# Fitting a Nanobody to an SH3 Domain-Containing Protein

The surface covered by this nanobody consists of short stretches of β-strand, bearing exposed tyrosines, and the loops around them. It belongs to an SH3 domain-containing protein from Streptomyces.

Target sequence: MVFGLSTLFLAVGLGAAPSAVADAEDAAVCTHPSWSNKDSGVDYVRAALEEAPIRTGPNSGCGVVGMARYTDKVYLHCYTYNSAGNTWSHVRAVSIYDGREISGWIWDSNLVDHGSTQLC

Starting nanobody: QLQLVESGGGLVQAGGSMRLSCAASGSISGYNMGWHRQAPGKQRELVAAIDDGGTYYDDSVKGRFTISRDNTKNTVYLQMNSLKVEDTAVYYCARYSIYSKGPDYWGQGTQVTVSS

Predicted structure:
Amino acid sequence: MVFGLSTLFLAVGLGAAPSAVADAEDAAVCTHPSWSNKDSGVDYVRAALEEAPIRTGPNSGCGVVGMARYTDKVYLHCYTYNSAGNTWSHVRAVSIYDGREISGWIWDSNLVDHGSTQLC
Amino acid sequence: QLQLVESGGGLVQAGGSMRLSCAASGSISGYNMGWHRQAPGKQRELVAAIDDGGTYYDDSVKGRFTISRDNTKNTVYLQMNSLKVEDTAVYYCARYSIYSKGPDYWGQGTQVTVSS
């Protein structure tokens, strides 16, 4: 029996491959900041995007709960900052066709009116 | 093009206080403003932000740091009290874009060193 084993994982100059990405803001901060429903505003995803992800936390590395389409009404709750200083709103997106709802965090830059004006 | 210039950094003993200022060459009225910091070997991270609706603080500085602004002087401040060695970093002022809602302009930074 041969085991192969010791595949030498060496080292292709891997260190170089990834990433200039500033990843500090991603998975480690998907524990939710507190939020509350402080805003009575409605927003929409920018039509040029067609849709944007609603996520489990206020960072691009956080898991996607679902996609808000540009036709969905985006009911605003409040916004917060992530560690990079970008603002994200907690929202409830509602399909005008069947009433399906998705709640979570959306990057304010994806919204026509730039999201909530009430800090969480 | 907007310029942001931080001042007020330096060496301070733990438990001490320090106030940073950020002077803008243009209007900051209507813009969110923030202080970020970068410790050696770490990523630059938000410390405090201020907008028309209120203030935000990272948990590590709540109760010790206060951000404020004077729009007539186009200046943002960071009052830092009860300083700890882990507050040692270069502190950067930022003005945030109304559109992307994230940092758009940065200062060159001011060093804060807290000695025990």

All structures and binding outcomes here are computed predictions, not measurements. Numbering runs sequentially along each chain rather than by an antibody scheme, and residues belong to the binder unless marked as the target's.

Initially, Asn32, Leu46, Ala49, Tyr56 and Tyr96 surround target Tyr81, while the CDR3 loop reaches target Asp108 and His114. Each mutant is built from and compared with the reference, the best design so far.

## 1. D51E, T55V and K101S

In CDR2, Asp51 hydrogen-bonds to target Tyr79 and Thr55 grazes target Leu119. In CDR3, Lys101 forms a salt bridge with target Asp108, lies against target Thr87 and His114, and bonds to the histidine's backbone.

It seems that these mutations, placed in the reference, are highly unfavorable to predicted binding. No reliable pose emerges, and they are dropped. Losing the salt bridge may contribute, but the effects cannot be separated.

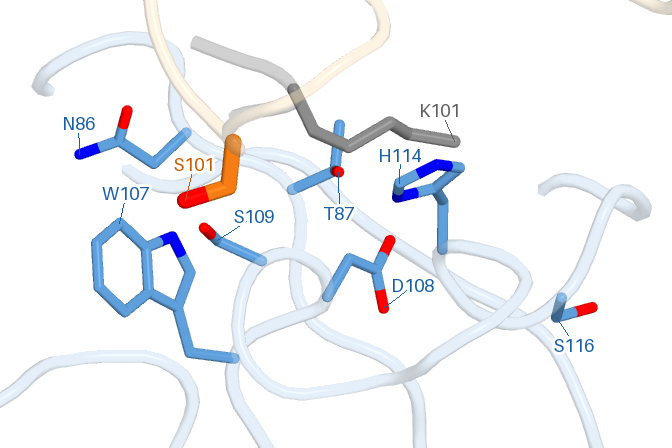
K101S overlaid on the reference pose near target Thr87, Asp108 and His114, with the old side chain gray, the new one orange and target residues blue. Here and below, any dashes link polar atoms that lie close in one sampled model; the description keeps to bonds found in a majority of the models.

## 2. P103S

Pro103 in CDR3 rests against target Gly85.

As modelled, P103S is a large loss for binding, and proline stays. The mutant cannot be placed with confidence. Proline's ring restricts the backbone, so serine may leave the loop too flexible.

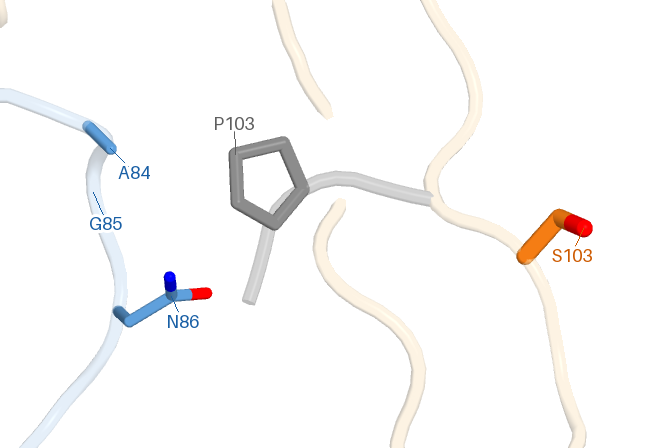
P103S overlaid on the reference pose beside target Ala84, Gly85 and Asn86.

## 3. N32M, Y99M and K101Q

Asn32 in CDR1 hydrogen-bonds to target Tyr81. Tyr99 in CDR3 meets target His114 through packing and a backbone hydrogen bond, and Lys101 pairs with target Asp108.

When you put these mutations into the binder, predicted affinity falls sharply, so the reference stands. No dependable pose remains. Methionine lacks asparagine's amide and glutamine lacks lysine's charge, either of which could matter.

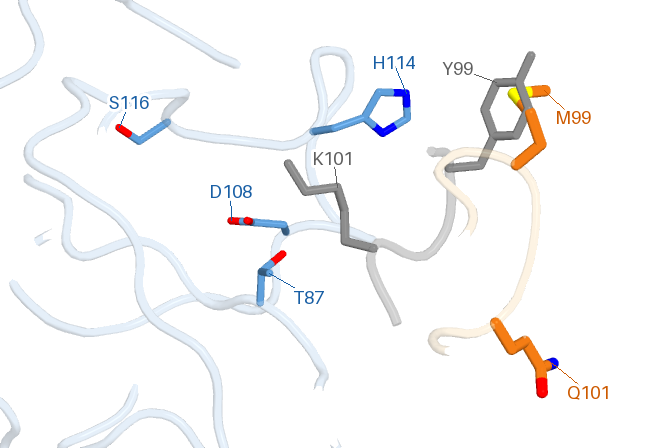
K101Q and Y99M overlaid on the reference pose near target Asp108 and His114.

## 4. N32S, D51E and Y99G

Asn32 and Asp51 bond to target Tyr81 and Tyr79, respectively, and Tyr99 leans on target His114.

Engineered into the reference, these mutations greatly loosen predicted binding and are discarded. The pose is uncertain. Altered side-chain lengths may misalign the hydrogen bonds, and glycine may slacken CDR3.

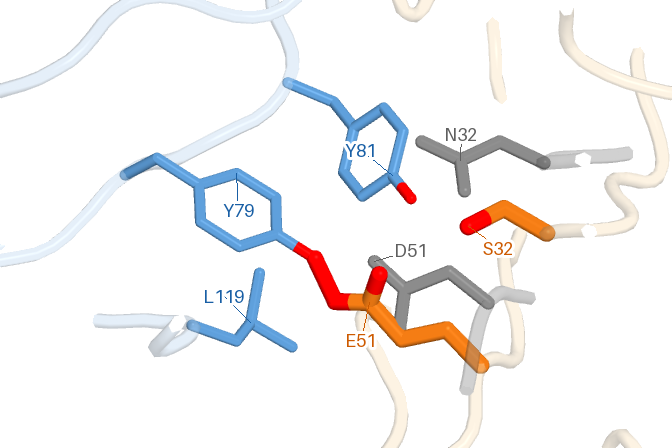
D51E and N32S with target Tyr79, Tyr81 and Leu119.

## 5. T55R, Y99L and P103N

Thr55 brushes target Leu119, while Tyr99 and Pro103 sit against target His114 and Gly85, respectively.

The prediction for this trio: a far worse binder, which is not kept. It has no convincing pose. Given mutant 2, removing proline might suffice to explain the loss.

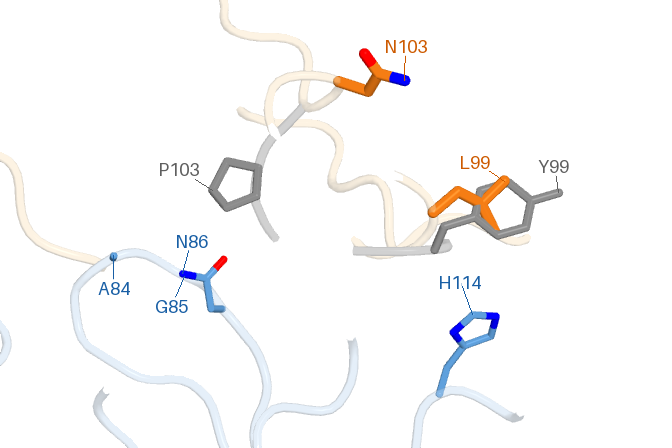
P103N and Y99L overlaid on the reference pose near target Gly85 and His114.

## 6. D51Y and I98Q

Asp51 bonds to target Tyr79, whereas Ile98 in CDR3 has no consistent target contact.

The paired mutations severely compromise predicted affinity and are set aside. Their contacts cannot be assigned, though a bulky ring at position 51 could crowd the target's tyrosines.

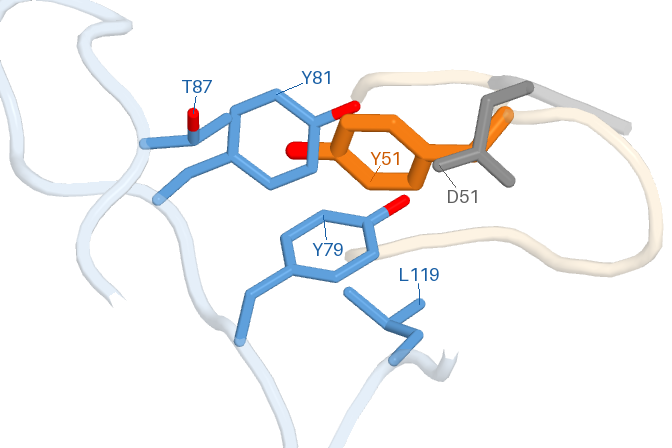
D51Y overlaid on the reference pose among target Tyr79, Tyr81 and Leu119.

## 7. P103V

Valine replaces the proline lying against target Gly85.

It seems that P103V is strongly unfavorable to modelled binding, and Pro103 remains. Again no pose is trustworthy. Since both polar serine and nonpolar valine fail, proline probably matters for its backbone geometry.

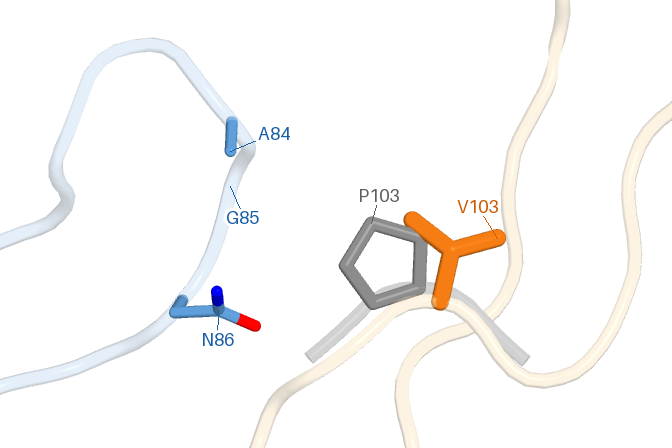
P103V overlaid on the reference pose beside target Ala84, Gly85 and Asn86.

## 8. G53S

Gly53 in CDR2 makes no lasting contact with the target.

As I read the prediction, G53S is a gain for binding, and this mutant becomes the reference. Ser53 fits against target Leu119 and hydrogen-bonds to its backbone. A small hydroxyl side chain apparently suits this exposed stretch of main chain.

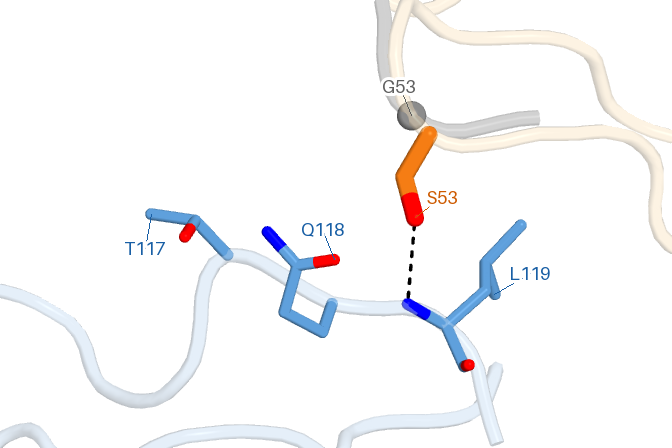
G53S with target Thr117, Gln118 and Leu119.

## 9. N32P, Y96Q and S100T

Asn32 bonds to target Tyr81. In CDR3, Tyr96 covers target Tyr81 and Gly85, while Ser100 has no regular partner.

When you put these mutations into the binder, predicted affinity roughly holds, and the reference is unchanged. The pose shifts, with Pro32, Gln96 and Thr100 only skimming target Tyr79, Tyr81 and Thr87, respectively. Leu46 leaves target Ser83, and Asp51 loses a bond to target Tyr81. New backbone bonds, from Ser53 to target Lys38 and from Lys101 to target Tyr81, may compensate.

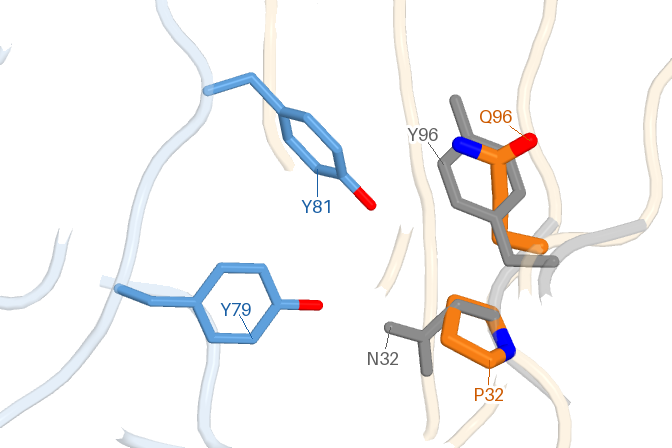
Y96Q and N32P near target Tyr79 and Tyr81, with the old binder overlaid on the new pose.

## 10. K101N

Besides pairing with target Asp108, Lys101 lies along target Thr87 and His114 and bonds to the backbones of target His114 and Ser116.

Engineered into the reference, K101N roughly preserves predicted binding, but is not adopted. Asn101 contacts target Asp108 and hydrogen-bonds with target Thr87, Ser109 and His114. This neutral network appears able to replace the salt bridge.

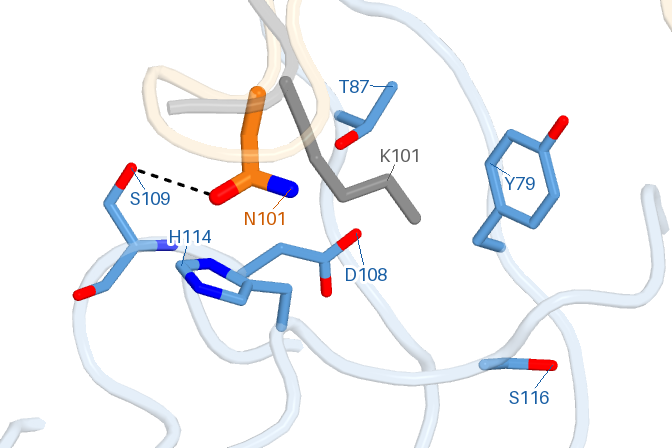
K101N with target Thr87, Asp108, Ser109 and His114.

## 11. N32P

Asn32, hydrogen-bonded to target Tyr81, now changes alone.

N32P: a worse binder by prediction, so asparagine stays. Pro32 cannot donate a hydrogen bond and merely grazes target Tyr81. Asp51 also loses its bond to that tyrosine, and Tyr96 and Pro103 leave target Gly85, suggesting that the disturbance spreads.

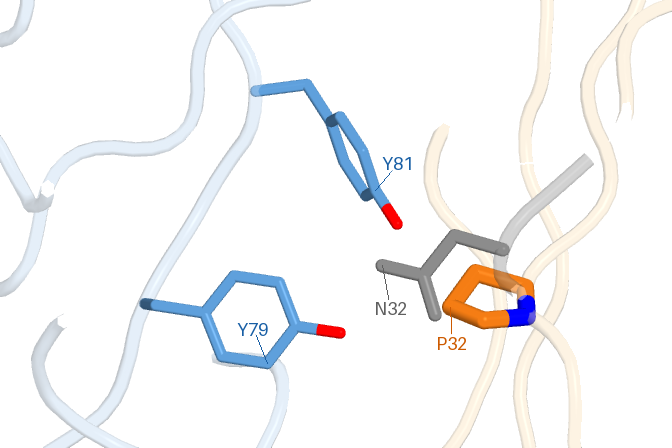
N32P beside target Tyr79 and Tyr81.

## 12. D51E

In this reference, Asp51 bonds to target Tyr79 and Tyr81 and rests on target Leu119.

The D51E mutation compromises computed affinity and is dropped. Glu51 keeps those contacts and adds packing against target Tyr79, but Ser53 loses its bond to the backbone of target Leu119. The extra methylene may nudge this neighbor out of position.

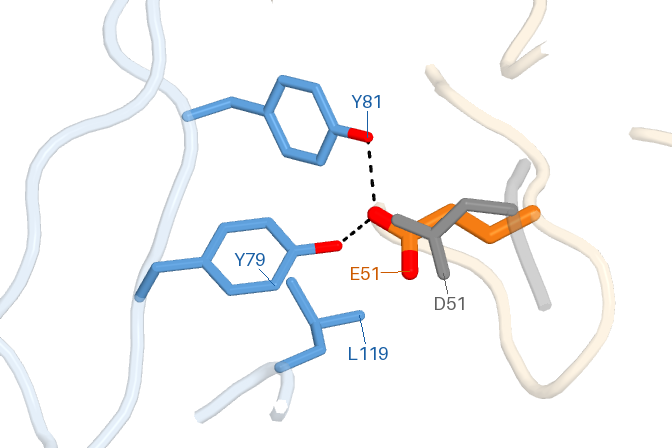
D51E with target Tyr79, Tyr81 and Leu119.

## 13. Y96Q, Y99I and S100T

Tyr96 lies against target Tyr81 and Gly85, Tyr99 bonds through its backbone to target His114, and Ser100 lacks a stable contact.

It seems that this combination is favorable to predicted binding, and it becomes the reference. Gln96 and Ile99 only brush target Tyr81 and His114, respectively, and Thr100 finds no steady partner.

The pose shifts, however. Asn32 now bonds to target Tyr79, Asp51 to the backbone of target Leu119, and the Ser53 backbone to target Lys38. Leu46 parts from target Ser83, and Ala49 from target Tyr81. Removing bulky rings may permit a better seating, though no single mutation can be credited.

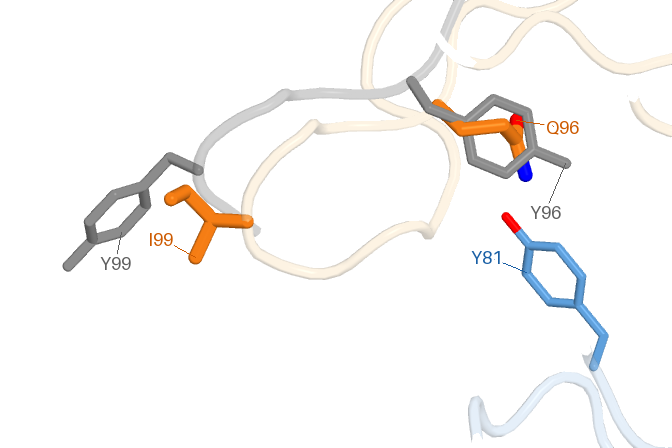
Y96Q and Y99I with target Tyr81, the old binder overlaid on the new pose.

## 14. I99N

Ile99 makes only glancing contact with target His114.

As I read the prediction, I99N is a heavy loss for binding, and isoleucine stays. No credible pose results. So light a contact does not explain so large an effect.

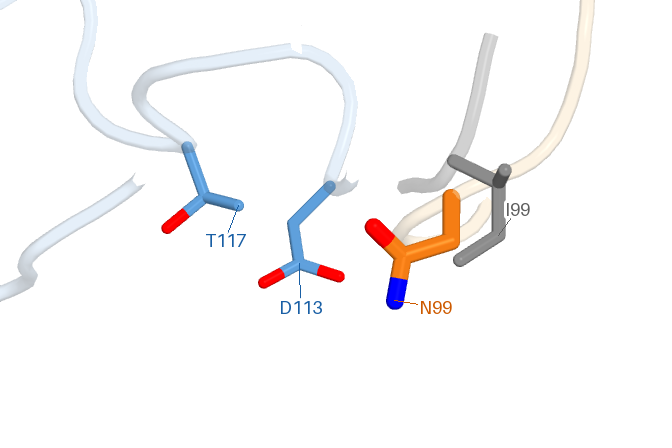
I99N overlaid on the reference pose near target Asp113 and Thr117.

## 15. G54A and G102L

Gly54 in CDR2 skims target Lys38, Leu119 and Cys120. Gly102 in CDR3 has no persistent contact.

When you put both mutations into the binder, predicted affinity rises, giving a new reference. Ala54 settles against target Leu119, and Leu102 grazes target Gly85 and Thr87. Ala49, Tyr56 and Ile99 gain packing against target Tyr81, Leu119 and His114, respectively, while Ser53 releases target Lys38 and Gln118. Added nonpolar contact may outweigh the lost hydrogen bonds.

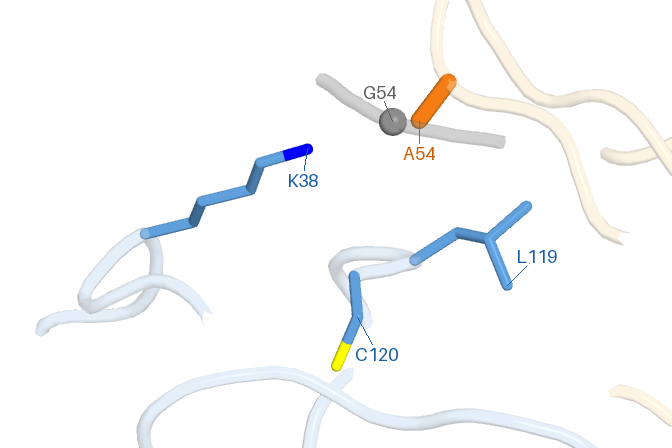
G54A with target Lys38, Leu119 and Cys120.

## 16. N32P, A54G and I98P

Asn32 bonds to target Tyr79, Ala54 rests on target Leu119, and Ile98 lightly touches target Thr117.

Engineered into the reference, these mutations tighten predicted binding and are kept. Pro32 and Pro98 only brush target Tyr79 and Thr117, respectively, and Gly54 resumes its light contacts. Ser53 recovers target Lys38 and Gln118, while Tyr56 leaves target Leu119.

Glycine may restore the turn that positions Ser53, and the prolines may stiffen their loops. N32P is unfavorable in mutant 11, so either its effect depends on context or its companions outweigh it.

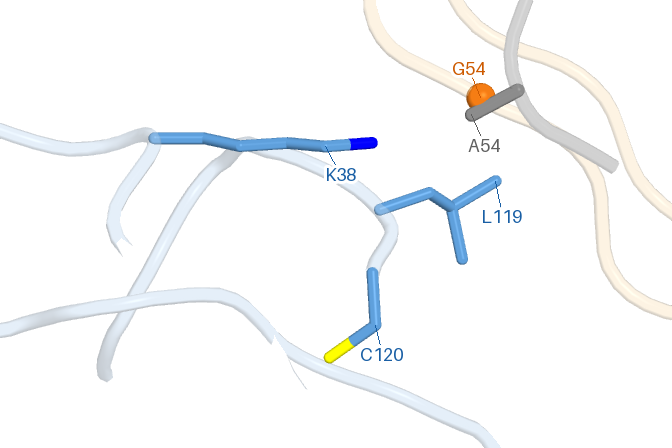
A54G with target Lys38, Leu119 and Cys120.

## What the target wants

Mutant 16 is the best design, predicted to bind far better than the start and with a confidently modelled interface. It carries N32P, G53S, Y96Q, I98P, Y99I, S100T and G102L.

Final nanobody: QLQLVESGGGLVQAGGSMRLSCAASGSISGYPMGWHRQAPGKQRELVAAIDDSGTYYDDSVKGRFTISRDNTKNTVYLQMNSLKVEDTAVYYCARQSPITKLPDYWGQGTQVTVSS

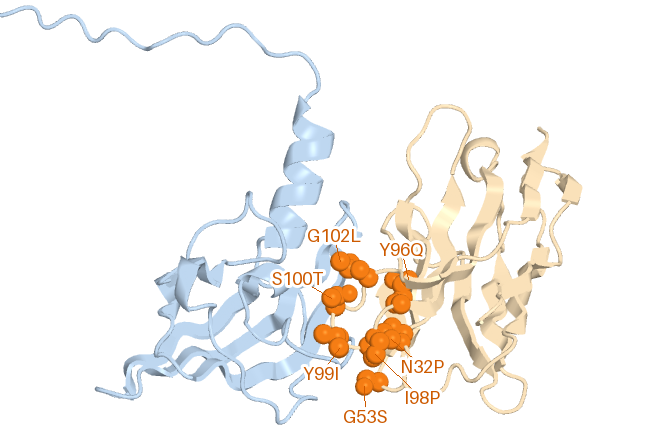
The final complex, with the target pale blue, the binder pale orange and side chains that differ from the start as orange spheres.

The predictions favor nonpolar and aromatic packing around target Tyr81, supplied by framework Leu46 and by Ala49 and Tyr56 in CDR2. Near the target's C-terminus they favor short polar side chains: Asp51 bonds to the backbone of target Leu119, and Ser53 engages target Gln118 and Lys38.

In CDR3, Ile99 and Thr100 cover target His114. Lys101 links target Tyr79, Tyr81 and Thr87 with target Asp108, His114 and Ser116. Hydrogen bonding may matter more than charge there, since asparagine performs comparably in an earlier reference.

The predictions argue against lengthening Asp51, placing asparagine at position 99, or replacing Pro103. The last two are especially costly despite their modest contacts, so a residue that does little at the modelled interface is not necessarily free to change.